Sequence changes in a minibinder against a Polaromonas protein

The target, a phospholipase/carboxylesterase/thioesterase domain-containing protein from Polaromonas: MTTLPTNPCAVETIELLSGAESPRPLFVLLHDAGGTALDMLELGNRLGDAFAQASVLIPEGLSLPSVDAPVSADALAQAVRALADYLRAQQQRFNVLQSDTALLGLGAGASLALALSDAHDGLAGRVLSFGGCYAAWPARAPALTTLHFLHGNQDAVVPVARIRHDFVHLMELGADATLDVASTLAHALHPALMDQAITRLQTCVPLRFWKAL

The starting binder, 71 residues long: MEPIDWTPSLPRRVPDVSADASLAEIREAYFASRVPRDAAEEKVSGPPDDARGLTPAQRAVLERVLALYRS

Structure prediction before any mutation:
Amino acid sequence: MTTLPTNPCAVETIELLSGAESPRPLFVLLHDAGGTALDMLELGNRLGDAFAQASVLIPEGLSLPSVDAPVSADALAQAVRALADYLRAQQQRFNVLQSDTALLGLGAGASLALALSDAHDGLAGRVLSFGGCYAAWPARAPALTTLHFLHGNQDAVVPVARIRHDFVHLMELGADATLDVASTLAHALHPALMDQAITRLQTCVPLRFWKAL
Amino acid sequence: MEPIDWTPSLPRRVPDVSADASLAEIREAYFASRVPRDAAEEKVSGPPDDARGLTPAQRAVLERVLALYRS
């Protein structure tokens, strides 16, 4: 039996490993501004239960300082670069394709994941946003990344009107995206939003596949 | 607490075709279903594209497409 490689990155990470030499998928979970990696642990456990061959990585500190406040272009680029370096290192470590990598974030962690998909299309084949929004508007839709937005209608941190506006813009750009809004939920990793995220991961075939079919 | 209602989402996960539809028919129906929904469309109970809300034909179609995607 091949032993799993140790984490070569300096970024402290909670690891929920399946034991597969090449996990499918590799999940990377990004906590919210002011949060910690432990905040994402329940989501990580649910993903491991739903995807027997997946491994889950929950890094500490790969996020933005705020989900909706202005972030300087330099600070955003630096955070995106750190996340990209982390993803590439873990993909090499686990011998996982970019298309088998899914990035899931809460609030500011989601905003960082979205910015990552804009700067590095396809580096993660899926990006899932829980209560996030774009820190900077994308000029074009990613062609190699499928986006899933999961949002509470009563989210006071990122009002639902903002994500609906973002989503209309994304659809006008031709993005491969879904938006699911739950009526009574606020800004949180609620079980209903987590279950819907898993449903999207299990059932949504990427637009790029439909185009080639 | 109040029940969770969801808005209908796009694209539709599973097109409304017969269980024995060809891949070409399934593909064509998928792209036809990507038309944006009317803003006045009613909310749906339960999560969108939940397996519990699929007809047997839709479930069969989903399983065929997923098998190709994941092969």

At the site, the binder's first strand pairs with target V181 and S183, while its two helices lie against a largely hydrophobic stretch from target T203 to L213. All structures and binding effects described here are computed, not measured. Each trial changes the parent sequence, meaning the best binder up to that point.

1. Is predicted binding to the target lower or higher after P8V/F31L/L66I? Result: Much higher, and this becomes the parent sequence. In the binder's second helix, I66 rests against target T203 and V205, where leucine made only glancing contact. In the first helix, L31 gives up most of phenylalanine's packing, while neighbouring Y30 gains target L207. V8 only grazes the target, though valine generally suits a strand better than proline. The gain cannot be assigned to one change.

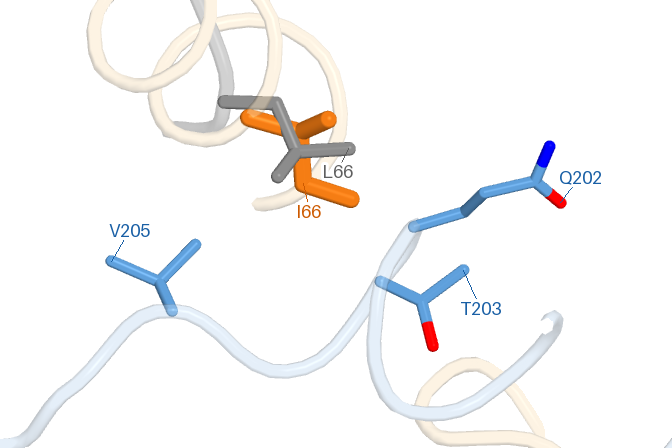
L66I beside target Q202, T203 and V205, with the old side chain gray, the new one orange and target residues blue. These views use one predicted model apiece and draw its polar contacts as dashes; the text follows the consensus of the predictions, so the two can differ.

2. Does V65N/L68Y/Y69F help or harm predicted binding? Result: It harms it greatly, and no reliable bound pose emerges. In the parent sequence, all three second-helix residues touch target F209. Binder V65 also meets target V205, W210 and L213, a greasy setting that probably disfavors polar asparagine. F69 also lacks the hydroxyl with which tyrosine can hydrogen-bond to target R126.

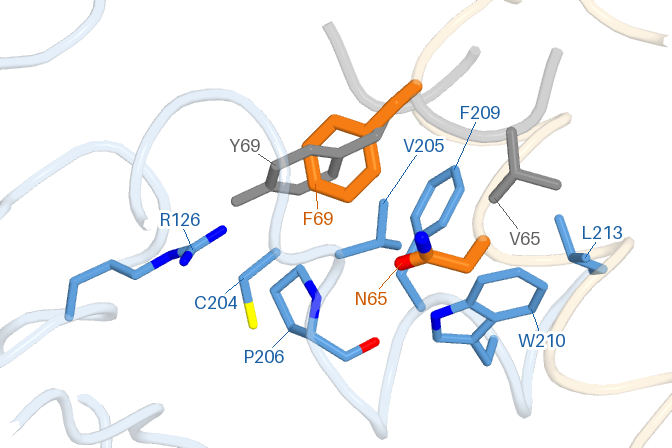
Y69F and V65N laid onto the parent's pose, near target R126, V205, F209 and W210.

3. Would you expect I4V/Y30P to loosen the binder's hold? Result: Yes, the predicted hold is far looser, with no dependable placement on the target. Binder I4 normally lies against target A182 and L185, and binder Y30 against target L207 and W210. Valine shortens the first contact, while proline removes an aromatic ring and may disrupt the first helix.

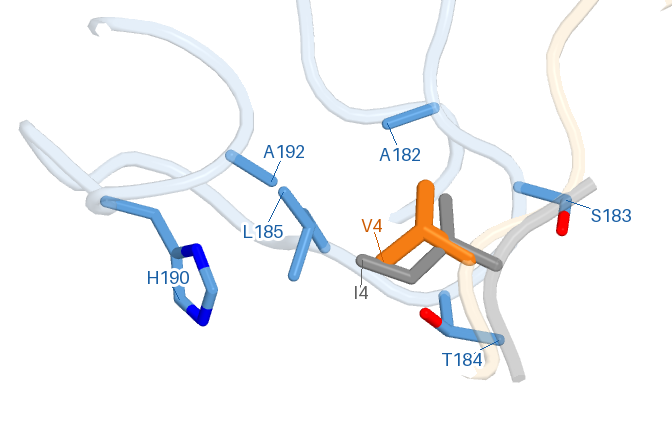
I4V near target A182, L185 and A192.

4. Would R27I/V65E help or hurt the modelled interaction? Result: It hurts badly, and the binder shifts position. E65 forms a salt bridge with target R126 but loses valine's packing against target V205, W210 and L213. In the first helix, I27 only brushes target W210, whereas arginine lay against target L213. The new charge pair apparently cannot make up for the lost packing.

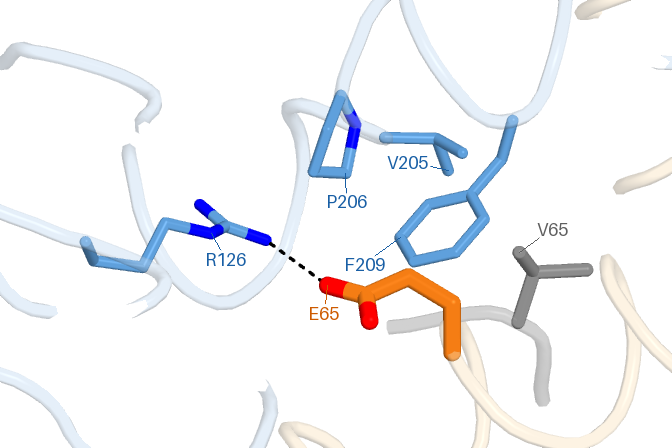
V65E near target R126, V205, P206 and F209, with the old binder laid onto the new pose.

5. T7D/P47H: keep or toss, binding-wise? Result: Toss; predicted binding worsens. On the binder's first strand, D7 keeps the backbone hydrogen bond to target V181 and adds a bond to target N153, but binder S9 loses its pairing with target L179 and its packing against target F167. The loop residue H47 loses a faint contact with target Q196. Disturbed strand pairing may outweigh the additions.

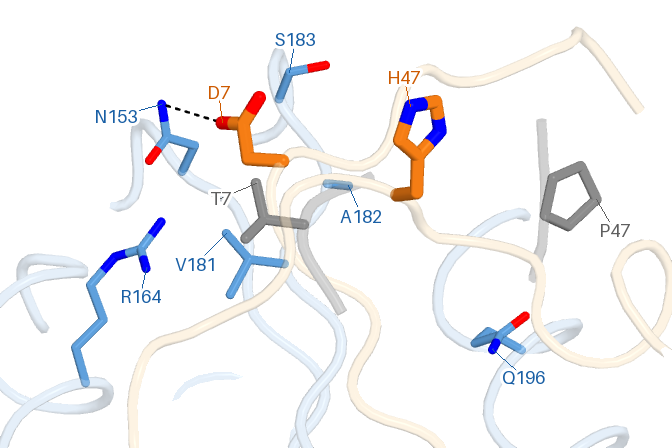
T7D and P47H with target N153, V181, S183 and Q196.

6. Is predicted binding lower or higher after T7G/D50A? Result: Neither; it is essentially the same, and the parent sequence stays. G7 still pairs with target V181, a bond that needs no side chain. In a binder loop, A50 still touches target T203 but gives up aspartate's hydrogen bonds and its salt bridge with target R200. Those polar contacts seem dispensable here.

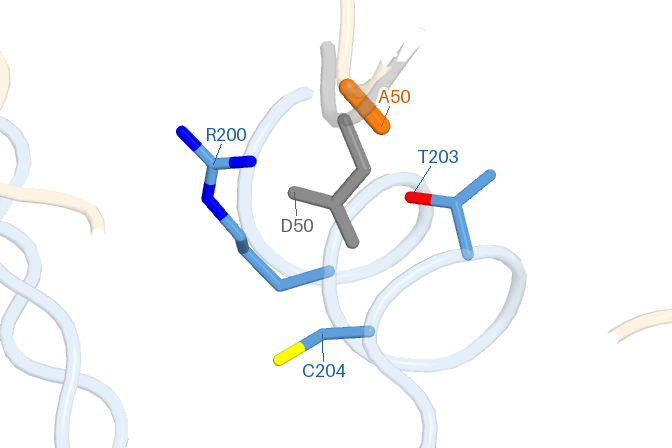
D50A beside target R200, T203 and C204.

7. Does P15W/P36V help or harm the binder's predicted binding? Result: It harms it severely, leaving no trustworthy pose. Both prolines sit in binder loops. P15 lies against target W210 in the parent sequence, whereas P36 has no lasting target contact. Tryptophan may be too bulky at position 15, or either loop may depend on proline's stiffness.

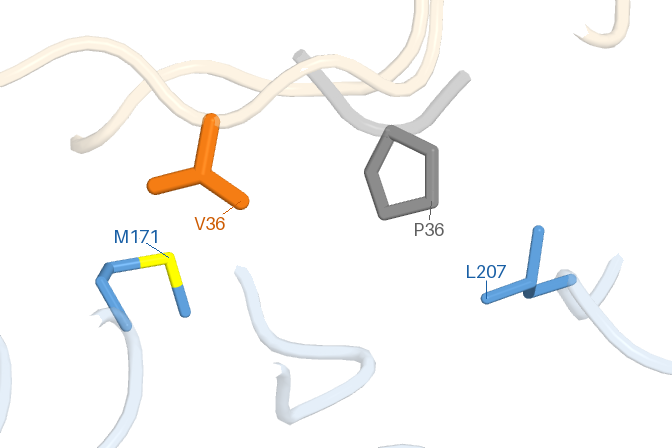
P36V laid onto the parent's pose, with target M171 and L207.

8. Would you expect I66N/Y69W/R70A to loosen the binder's hold? Result: Yes, it is predicted to loosen. Along the second helix, N66 keeps target V205 but loses T203. W69 retains its packing but no longer hydrogen-bonds to target R126, and A70 drops the bond to the backbone of target Q202. The polar residue at 66 and the lost bond at 69 are both plausible causes.

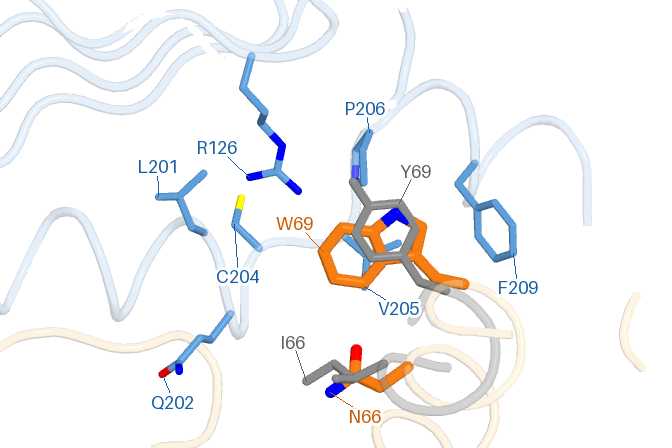
Y69W and I66N near target R126, V205, P206 and F209.

9. Would Y30M/L62Y help or hurt the modelled interaction? Result: It helps, and both changes enter the parent sequence. M30 covers target L207 and W210 as tyrosine did, so a ring appears unnecessary there. In the second helix, Y62 trades leucine's contact with target W210 for a hydrogen bond to the backbone of target T203, while binder V61 picks up that tryptophan. Either change could supply the gain.

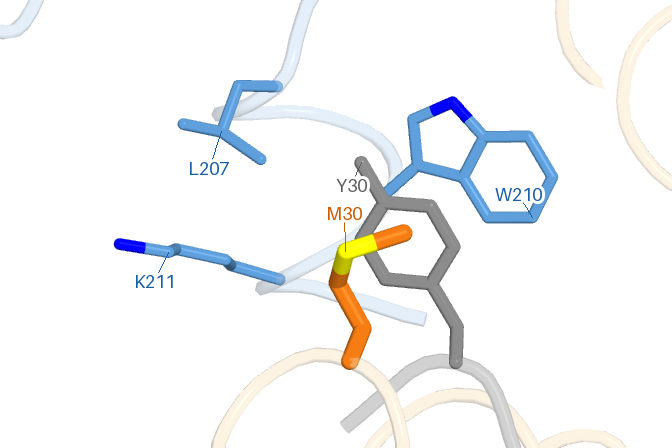
Y30M beside target L207, W210 and K211.

10. D49F/R70M: keep or toss, as far as binding goes? Result: Toss; computed binding is weaker. The binder's loop residue D49 rested against target T203, but the larger phenylalanine only skims target T199, R200 and T203. M70 cannot make arginine's hydrogen bond to the backbone of target Q202. The added hydrophobic surface seems to find nowhere to settle.

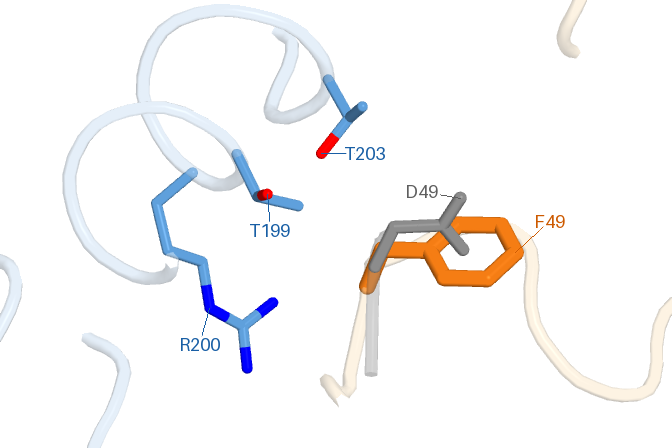
D49F near target T199, R200 and T203.

11. Is predicted binding lower or higher after V14M/I66L? Result: Higher, and this becomes the parent sequence. In a binder loop, M14 meets target W210, as valine did. Position 66 returns to leucine, keeping target V205 but losing T203. Elsewhere, binder R34 gains a hydrogen bond to the backbone of target M171, and binder R37 settles against target V168 and M171. The benefit may be indirect, since contacts at the changed positions do not explain it.

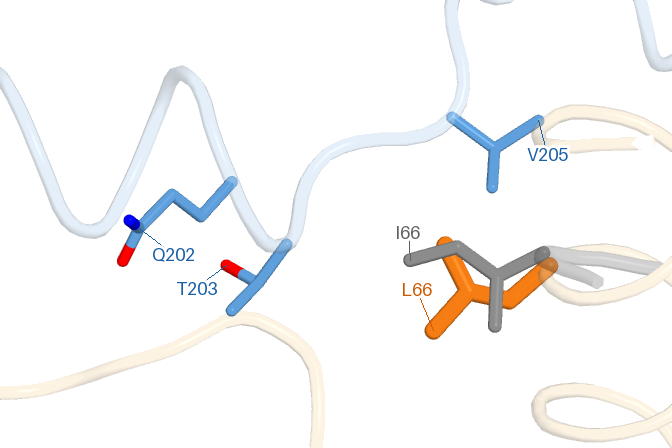
I66L beside target Q202, T203 and V205.

12. Does L23F/M30L/E41Q help or harm predicted binding? Result: It harms it. In the first helix, F23 retains contact with target L213, but L30 holds only target W210 and loses L207. On the second strand, neutral Q41 still touches target R164 but forms no salt bridge. Leucine's shorter reach, the missing charge, or both may be responsible.

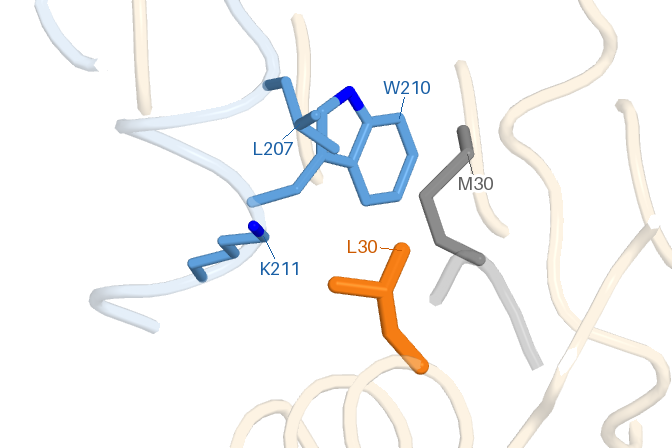
M30L beside target L207, W210 and K211.

13. Would you expect P11L/L68M to loosen the binder's hold? Result: Yes, the modelled hold loosens sharply, and the bound arrangement becomes uncertain. In the parent sequence, the loop residue P11 nestles against target M171 and A177, and binder L68 touches target F209. Both replacements are hydrophobic, which suggests a problem of shape or loop rigidity, though no reliable pose is available to show it.

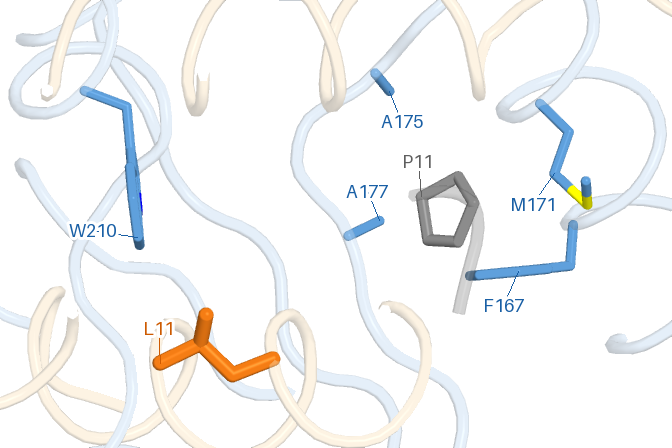
P11L laid onto the parent's pose, near target F167, M171 and A177.

14. Would T7F/R34T/R37A help or hurt the modelled interaction? Result: Neither, really, so the parent sequence stays. F7 preserves the strand pairing and adds packing against target V181 and S183. In a binder loop, T34 loses the bond to the backbone of target M171, and A37 loses the salt bridge with target E172 and contact with V168. Gains and losses may cancel, or each may be small.

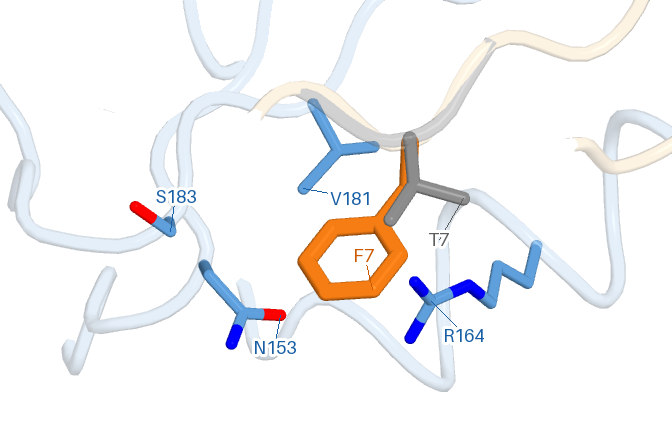
T7F near target N153, R164, V181 and S183.

15. S9L/P47R/R70L: keep or toss, binding-wise? Result: Either; predicted binding is about the same, and the parent sequence is retained. L9 makes serine's strand contacts with target F167 and L179. R47 adds a salt bridge with target D195 and a hydrogen bond to target T199, while L70 loses the bond to target Q202. New polar contacts do not necessarily improve a prediction.

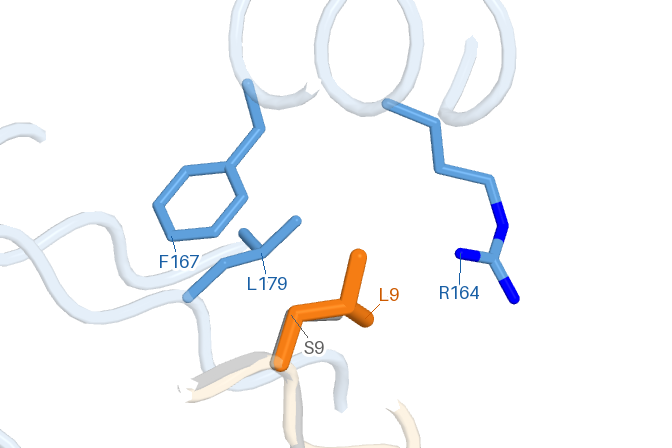
S9L near target R164, F167 and L179.

The best design overall comes from trial 11 and is predicted to bind far better than the start. It carries P8V/V14M/Y30M/F31L/L62Y, with position 66 back at leucine.

Its sequence: MEPIDWTVSLPRRMPDVSADASLAEIREAMLASRVPRDAAEEKVSGPPDDARGLTPAQRAVYERVLALYRS

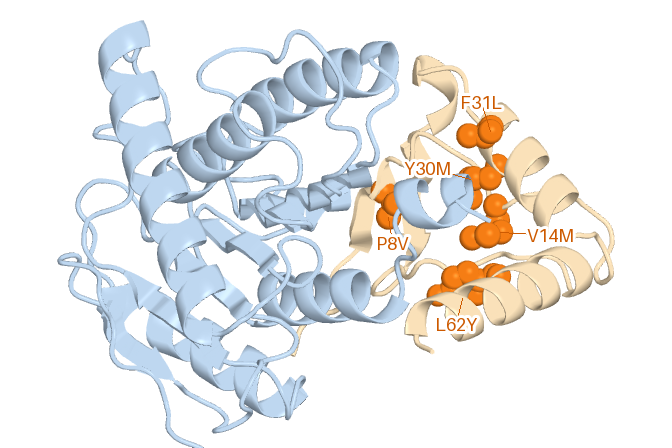
The final complex, with the target pale blue, the binder pale orange and side chains that differ from the start as orange spheres.

The predictions favor a binder that combines strand pairing with broad hydrophobic packing. Binder positions 5, 7 and 9 pair through their backbones with target S183, V181 and L179, with I4 and the large W6 packed alongside. Positions 7 and 9 accept varied side chains where that pairing survives. Nonpolar side chains at binder positions 14, 15, 26, 30 and 65 surround target W210, and position 30 fares best when it also reaches target L207. On the second helix, the favored designs have leucine or isoleucine at 66, leucine at 68 and hydrogen-bonding tyrosines at 62 and 69.

Because every trial combines changes, advice on single positions remains an inference. The predictions favor keeping the binder's loop prolines at 11, 15 and 36 and its acid at 41. They disfavor polar residues at 65 and 66, proline at 30, aspartate at 7 and phenylalanine at 49. Salt bridges from binder positions 37, 47 and 50 come and go with little net predicted effect, so preserving the packing and the paired strand appears to matter more.